# Designing a minibinder against an Aha1-like domain

The target was an Activator of Hsp90 ATPase homologue 1/2-like C-terminal domain-containing protein, or possibly one domain of it. Its site comprised an exposed strand edge, nearby loops, and a helix bearing both hydrophobic and positively charged side chains.

Target sequence: MPDGSRVLVALRVNVTAERAFTTFTEQIGRWWRPNPLFQFVPNSVGTLEFWPGPRGCLIERYDDGTVFQIGDVRVWEPPSRLVVGWRQEGFPPDADTELHVRFDQIDGNPVQTRVTVEHYGWDRIPPENAVRHSFPLDVFSLRFAQWWKRQLAEFGNVV

Starting binder, 69 residues: SRVYVNSDGLDPEEVREQIKKWRKALKYLQRALKSGKVSPFHEADVKEFMADSREQIREFEEFLRRKAQ

Modelled complex:
Amino acid sequence: MPDGSRVLVALRVNVTAERAFTTFTEQIGRWWRPNPLFQFVPNSVGTLEFWPGPRGCLIERYDDGTVFQIGDVRVWEPPSRLVVGWRQEGFPPDADTELHVRFDQIDGNPVQTRVTVEHYGWDRIPPENAVRHSFPLDVFSLRFAQWWKRQLAEFGNVV
Amino acid sequence: SRVYVNSDGLDPEEVREQIKKWRKALKYLQRALKSGKVSPFHEADVKEFMADSREQIREFEEFLRRKAQ
């Protein structure tokens, strides 16, 4: 586990953990909103897609049918836990970041699930990388957390 | 070094720490704009980031007010 910066964003949704997990993974292409500030491949916009399972991956697919692999699935434990590597074009060859997602069901009426996104490893990505926007790490982390907040809000609209 | 964007699961001290981080980021962004060295391409993004940061601070401050009741 990288010993570095952590971006942590959480949202409660009125569904079971199973529903939250399947919506997060199987329907990521419905709720993920591309953002010019955080493109996986510069000047390219595609659709995110999980290839499921413990040997799966997360990819971005483009109109011409090509794909960019964002990262390998490292943990696939439905309905509660997902870990995936997270790279963008231009990262140093020996560096990536790591996305951790937890789905913690909260019994009640209605049932709820707390979806927690933790994104590690941005301290290993040079600020000169296009995705870092030359911000100091602490400033970048706040911008990136705001971006994840917006993505989770879109997730909440679909779930 | 943790960054949060909602108050769910945080106690008031953790929320006050987050507000401090967001205010520090606002000061950085204000200085960057005043320097005249931010390109026109990035200026709109910096202004949007500042607006988002102010909104985030307001949300956290509202949380603290409710907890004090």
């Amino acid at each position: 586990m990288p010993d570095g910066s952590r971006v942590l964003v959480a949202l409660r949704v009125n569904v079971t953990a199973e529903r939250a997990f399947t919506t997060f993974t199987e329907q990521i292409g419905r709720w993920w909103r591309p953002n010019p500030l955080f493109q996986f491949v510069p000047n390219s916009v595609g659709t995110l897609e999980f290839w499921p399972g413990p040997r799966g991956c997360l990819i971005e697919r483009y109109d011409d049918g090509t794909v960019f692999q964002i990262g390998d699935v490292r943990v696939w434990e439905p309905p509660s836990r997902l870990v995936v590597g997270w790279r963008q074009e231009g990262f140093p060859p020996d560096a990536d970041t790591e996305l951790h997602v937890r789905f913690d069901q909260i019994d009640g009426n209605p049932v709820q699930t707390r979806v927690t996104v933790e994104h590690y490893g941005w301290d290993r990505i040079p600020p000169e990388n296009a995705v870092r926007h030359s911000f100091p790490l602490d400033v970048f982390s706040l911008r990136f957390a705001q971006w994840w907040k917006r993505q989770l809000a879109e997730f909440g609209n679909v779930v | 070094s943790r960054v949060y964007v909602n108050s769910d699961g945080l106690d008031p001290e953790e929320v006050r720490e987050q507000i401090k981080k967001w205010r520090k980021a606002l000061k950085y962004l204000q200085r960057a704009l005043k320097s005249g060295k931010v390109s026109p391409f990035h200026e709109a993004d910096v202004k949007e980031f500042m607006a988002d940061s102010r909104e985030q601070i307001r949300e956290f401050e509202e949380f603290l007010r409710r907890k004090a009741q």

All structures and binding effects described here were predicted by computer, not measured in a laboratory. Target residues are labelled as such; all others belong to the binder.

At the start, the binder's short strand paired with target Arg6 and Leu8, while its two helices lay against the target's stretch from Phe135 to Arg150. Each variant was made from, and compared with, the current lead, meaning the best design up to that point.

Variant 1. Asn6→Ser and Ala32→Leu were tried together, and predicted binding rose. In the loop after the strand, Asn6 had hydrogen-bonded to the backbone of target Ala10, which serine only grazed. Leu32, in the first helix, just reached target Phe135, while Asp8 lost its packing against target Arg12 and Arg114. These contacts did not readily explain the gain, but both mutations were carried forward.

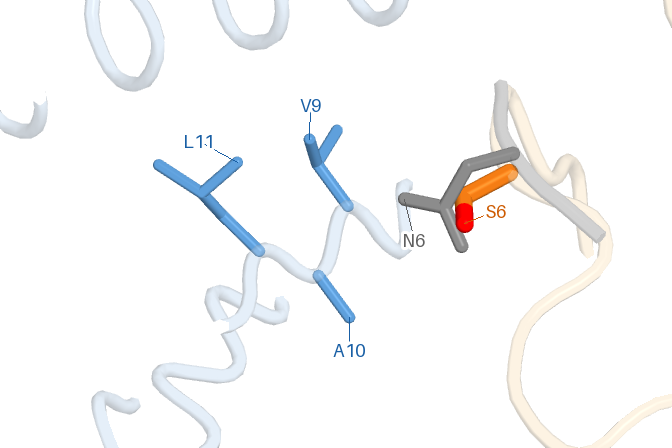
Asn6→Ser beside target Val9, Ala10 and Leu11, with the old side chain gray, the new one orange and target residues blue. In every panel, a dashed line is a polar contact in that particular model; the text counts only contacts that most of the models share.

Variant 2. With Asp8→Asn, Asp45→Glu, Glu48→Ser and Phe49→Trp, the variant's computed affinity sank far below the current lead's. Neutralizing positions 8 and 48 removed salt bridges to target Arg12, Arg114 and Arg150, although Glu45 kept one to target Arg143. In the second helix, Trp49 lost phenylalanine's contact with target Leu142. Both weaker charge pairing and a poorer ring fit may have contributed.

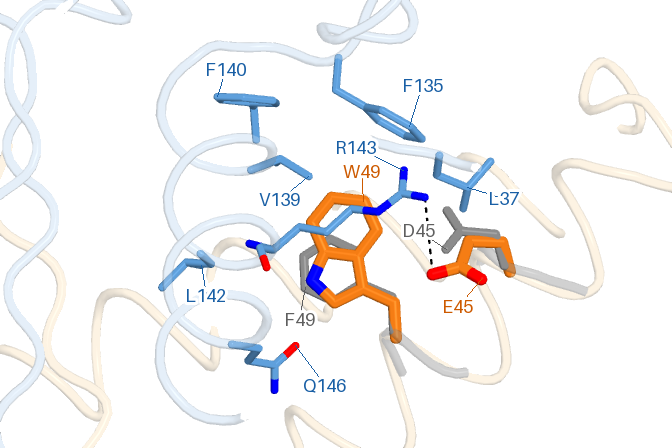
Phe49→Trp and Asp45→Glu near target Leu37, Phe135, Val139, Leu142 and Arg143.

Variant 3. After Val5→Ala, Trp22→Tyr, Val38→Leu and Asp45→Asn, modelled binding went up. Ala5 gained a backbone hydrogen bond with target Leu8, perhaps because a smaller side chain let the strand pairing extend, and Ser6 now bonded to the backbone of target Ala10. Tyr22 stayed against target Leu142, Asn45 held target Arg143 by a hydrogen bond instead of a salt bridge, and Leu38 made no lasting contact. No single mutation could be credited, and all four entered the current lead.

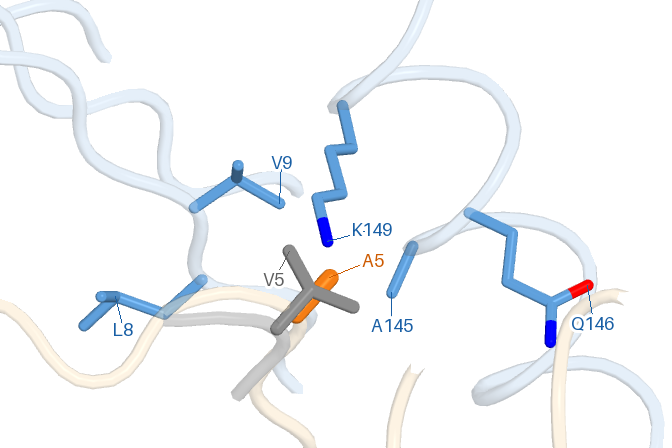
Val5→Ala among target Leu8, Val9, Ala145 and Lys149.

Variant 4. With Asp8→Trp and Lys21→Met, predicted affinity stayed about where it was. Loop position 8 traded salt bridges with target Arg12 and Arg114 for packing against target Ala10 and Arg12, so the broad ring may have compensated for the missing charge. Residue 21 only brushed target Leu142 in either form. Neither mutation was kept.

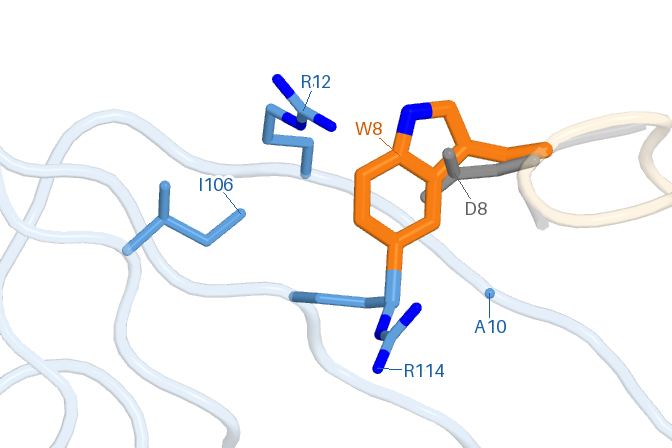
Asp8→Trp beside target Ala10, Arg12 and Arg114.

Variant 5. With Arg2→Met, Tyr4→Gln, Phe49→Trp and Asp52→Asn, the binder was expected to grip much less well. On the strand, Met2 removed a positive charge close to target Arg6, and Gln4 still rested on target Leu8. However, Asn52 gave up salt bridges to target Arg143 and Arg150, and Trp49 lost contact with target Gln146. Damage along the second helix probably outweighed any relief of repulsion.

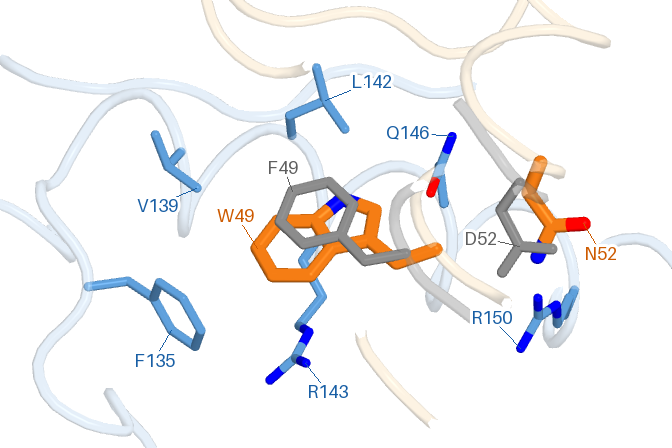
Phe49→Trp and Asp52→Asn facing target Phe135, Arg143, Gln146 and Arg150.

Variant 6. Trying Tyr22→Val and Glu59→Gln left modelled binding roughly steady. Valine still packed against target Leu142 from the first helix, suggesting that this contact did not require a ring. Gln59 replaced a salt bridge to target Lys149 with a hydrogen bond, apparently an adequate substitute. The current lead was unchanged.

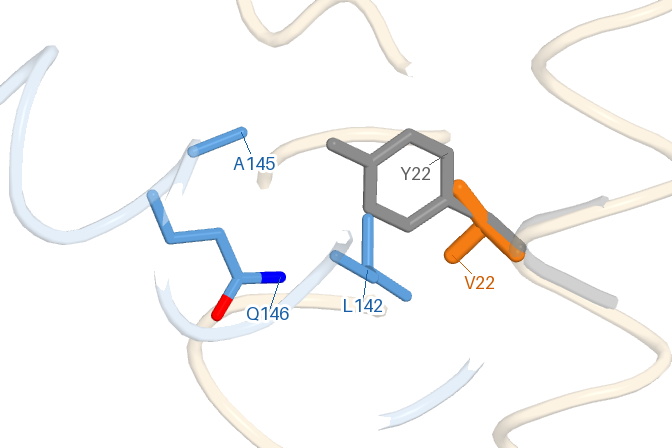
Tyr22→Val near target Leu142, Ala145 and Gln146.

Variant 7. The Phe49→Tyr and Glu59→Met variant's predicted affinity fell far below the current lead's. Tyr49 hydrogen-bonded to the backbone of target Val139 and Arg143 but lost packing with target Phe135 and Gln146. Met59 could not maintain the salt bridge to target Lys149. Burying a hydroxyl means stripping away its water, a cost the new hydrogen bonds may not have repaid.

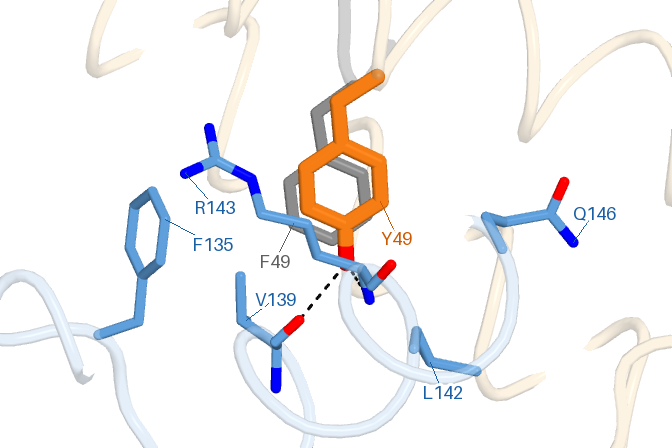
Phe49→Tyr among target Phe135, Val139, Leu142 and Arg143.

Variant 8. Following Tyr28→Met and Phe49→Trp, computed binding went down. Met28 preserved the first helix's contacts with target Pro136 and Val139. Trp49, however, reached target Leu37 and left target Val139, Leu142 and Gln146. The larger ring seemed to fit poorly, although it was never tested alone.

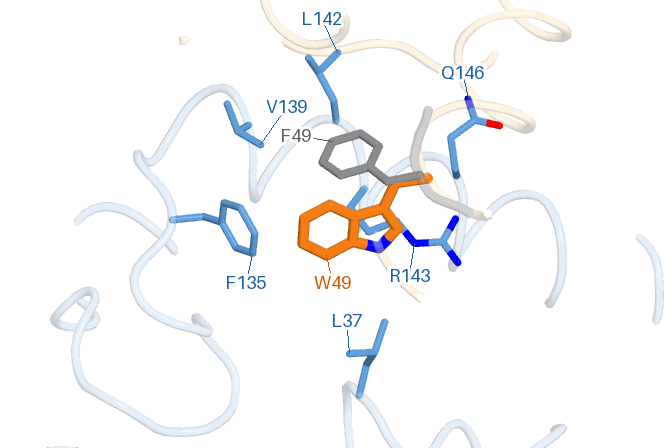
Phe49→Trp with target Leu37, Phe135, Val139 and Leu142.

Variant 9. With Ser6→Thr and His42→Gly, expected affinity was essentially unchanged. Threonine, which also carries a hydroxyl, kept the hydrogen bond to the backbone of target Ala10 and added packing against target Lys149. Position 42, in the second helix, had no stable target contact before or after. Both mutations were set aside.

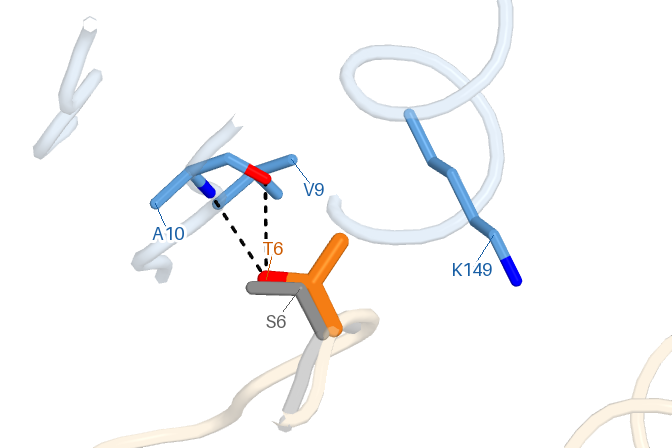
Ser6→Thr beside target Val9, Ala10 and Lys149.

Variant 10. With Ala5→Val, Lys21→Glu, Tyr22→Trp and Glu55→Lys, the binder's predicted grip was about the same. Val5 exchanged its backbone hydrogen bond with target Leu8 for one with target Lys149, Trp22 added contact with target Gln146, and Ser6 lost its bond to target Ala10. The two charge reversals had little or no target contact. Gains and losses may have cancelled, and the current lead remained.

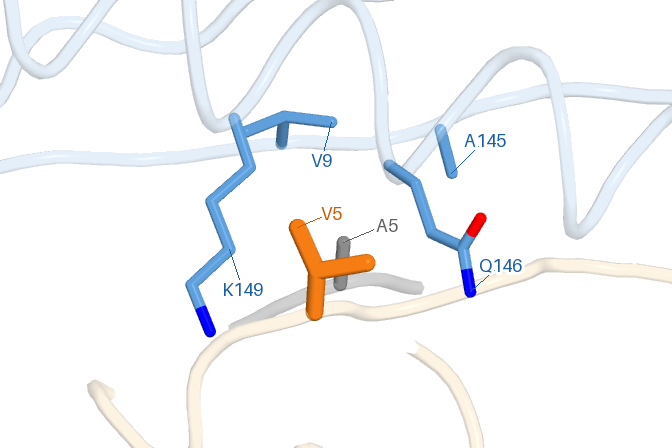
Ala5→Val among target Val9, Ala145, Gln146 and Lys149.

Variant 11. Ser1→Gln, Ala5→Leu, Phe49→Asp and Asp52→Lys were tried, and modelled binding dropped. Gln1 gained a backbone hydrogen bond with target Arg6, while Leu5 lost the one with target Leu8. Asp49 formed a salt bridge to target Arg143 but abandoned the hydrophobic patch of target Phe135, Val139 and Leu142. Lys52 put a positive charge where aspartate had paired with target Arg143 and Arg150, probably adding to the cost.

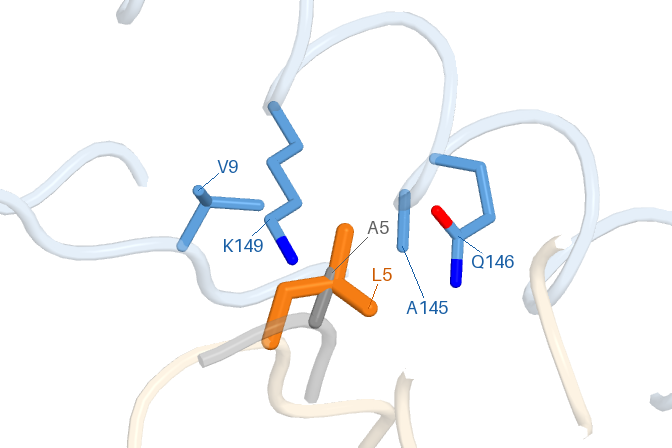
Ala5→Leu near target Val9, Ala145, Gln146 and Lys149.

Variant 12. The Ser1→Leu and Tyr22→Trp variant's computed affinity stayed level with the current lead's. At the N-terminus, where serine had only skimmed the surface, leucine packed against target Ser5, Leu137 and Asp138 and made a backbone hydrogen bond with target Arg6. Trp22 again reached target Gln146. The extra contacts brought no clear benefit, for no evident reason, and the variant was not kept.

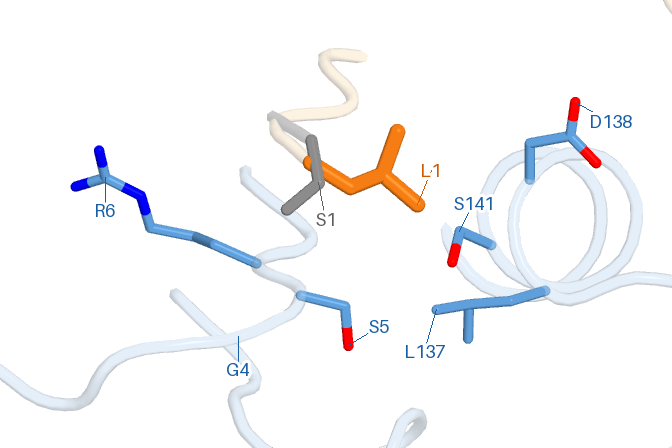
Ser1→Leu beside target Ser5, Arg6, Leu137 and Asp138.

Variant 13. After Ser1→Leu and Lys27→Pro, predicted binding went up. Leu1 made the same contacts as in the previous variant, while position 27, in the first helix, had no lasting target contact in either form. Proline usually disturbs a helix and might have adjusted its shape, but the contacts did not reveal why this pairing fared better. It became the current lead.

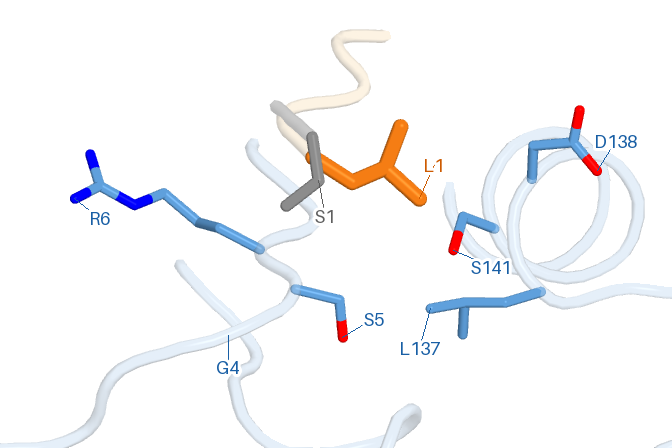
Ser1→Leu with target Ser5, Arg6, Leu137, Asp138 and Ser141.

Variant 14. With Lys20→Arg and Pro40→Glu, modelled affinity remained about where it was. Neither position, one in each helix, engaged the target before or after, which fitted the neutral result. Elsewhere, Asp8 lost its packing against target Arg12. The mutations were not carried forward.

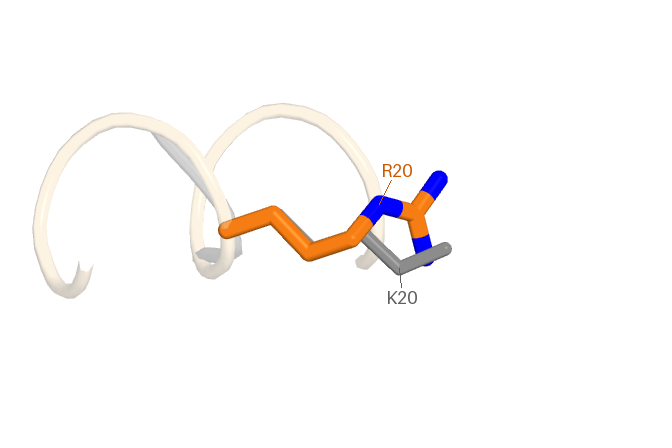
Lys20→Arg, with no target residue near enough to be drawn.

Variant 15. With Ala5→Ile and Ser6→Asp, the binder was predicted to grip less well. The two positions lost their hydrogen bonds to the backbone of target Leu8 and Ala10 and kept only glancing contacts. Further along, Val3 lost its backbone pairing with target Arg6. The bulky, branched isoleucine, the new charge, or both may have pried the strand out of place.

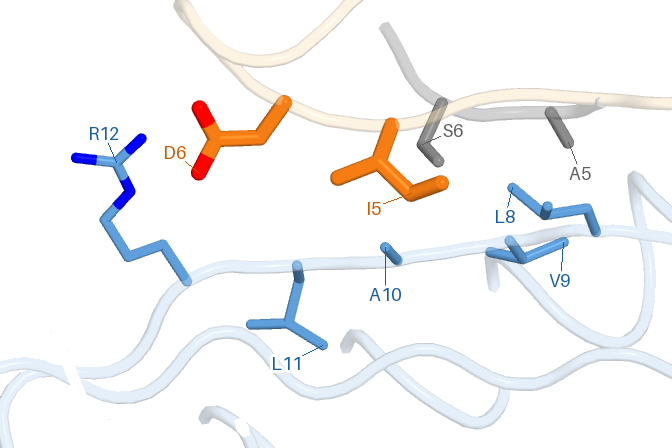
Ala5→Ile and Ser6→Asp along target Leu8 to Arg12, with the old binder overlaid on the new pose.

Variant 16. Trying Tyr22→Ile and Phe49→Lys made computed binding drop sharply. Both original rings had packed against target Leu142, but the variant could not be placed reliably on the target, so its contacts were unknown. Since valine had been tolerated at position 22, a charged lysine facing the hydrophobic patch and target Arg143 was the likelier cause.

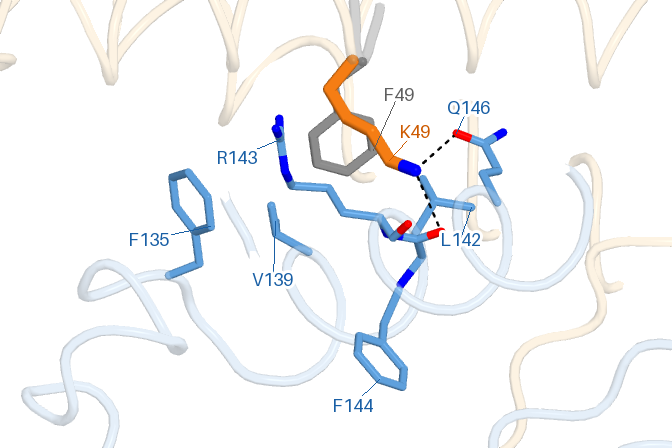
Phe49→Lys with target Phe135, Val139, Leu142 and Arg143.

Variant 17. The Lys21→Gln and Phe41→Asp variant's expected affinity sank below the current lead's. Residue 21 still only brushed target Leu142. Phe41, early in the second helix, had covered target Pro36 and Leu37, whereas aspartate made no stable contact. Losing that nonpolar packing was the more plausible explanation.

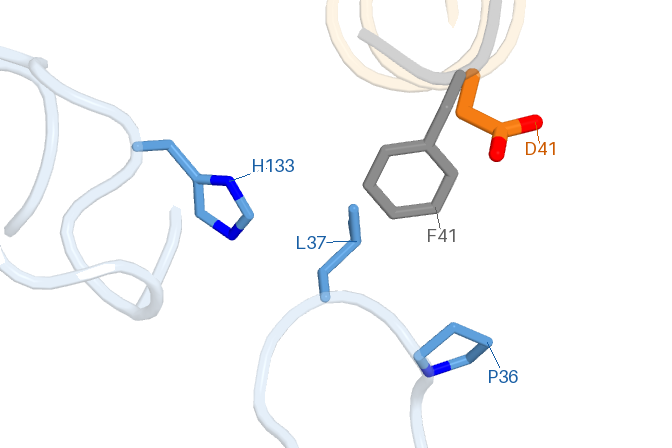
Phe41→Asp near target Pro36, Leu37 and His133.

Variant 18. With Val3→Thr and Ala5→Val, predicted affinity fell. On the strand, Thr3 lost packing against target Ser141 and Leu142 and backbone pairing with target Arg6, while Val5 lost the hydrogen bond with target Leu8. Valine at position 5 had been tolerated in variant 10, so suspicion fell more on threonine, which is similar to valine in shape but more polar.

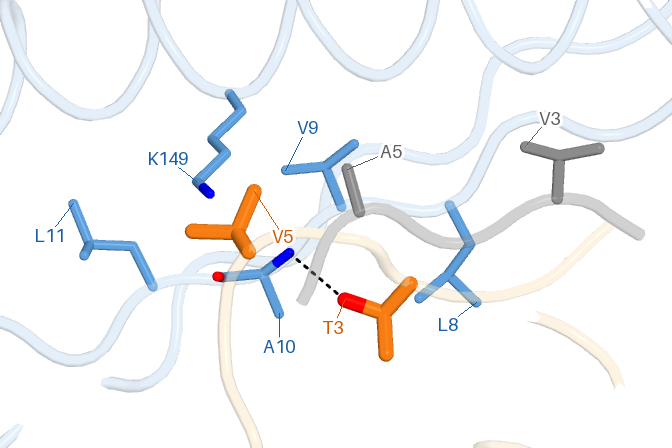
Val3→Thr and Ala5→Val near target Leu8, Val9 and Lys149, with the old binder overlaid on the new pose.

The best design overall was variant 13, predicted to bind far better than the start and modelled with a confident interface. It carried Ser1→Leu, Val5→Ala, Asn6→Ser, Trp22→Tyr, Lys27→Pro, Ala32→Leu, Val38→Leu and Asp45→Asn.

Final sequence: LRVYASSDGLDPEEVREQIKKYRKALPYLQRLLKSGKLSPFHEANVKEFMADSREQIREFEEFLRRKAQ

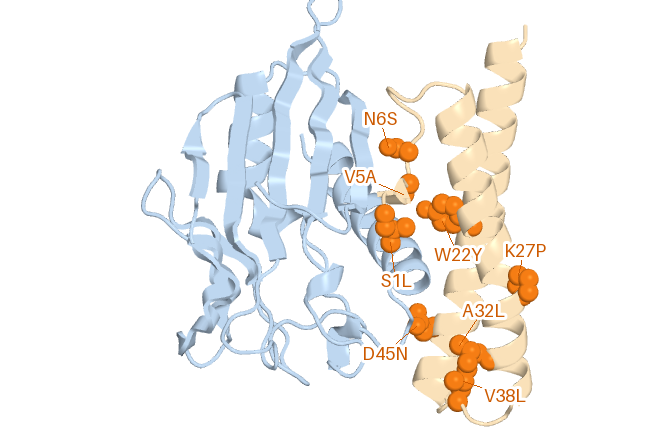
The whole final complex, with the target pale blue, the binder pale orange and side chains that differ from the start as orange spheres.

For this target, the predictions favored a hydrophobic center built on Phe49, set against target Phe135, Val139 and Leu142. Every variant with tryptophan, tyrosine, aspartate or lysine there fared worse, though each carried other mutations too. Around it, they favored nonpolar packing from positions 22, 28 and 41, with latitude in size at 22, and disfavored the variant with aspartate at 41.

Along the strand edge, the predictions favored intact backbone pairing, with hydrophobic Val3, small Ala5 and serine or threonine at position 6. Leucine added packing at position 1, and position 8 accepted aspartate or tryptophan. Along the second helix, they favored acidic Glu48 and Asp52 opposite target Arg143 and Arg150, with hydrogen-bonding or acidic partners at 45 and 59. The changes to avoid, on this computed evidence, were replacing Phe49, removing the acids at 48 and 52, making position 3 polar, and crowding position 5 with leucine or isoleucine.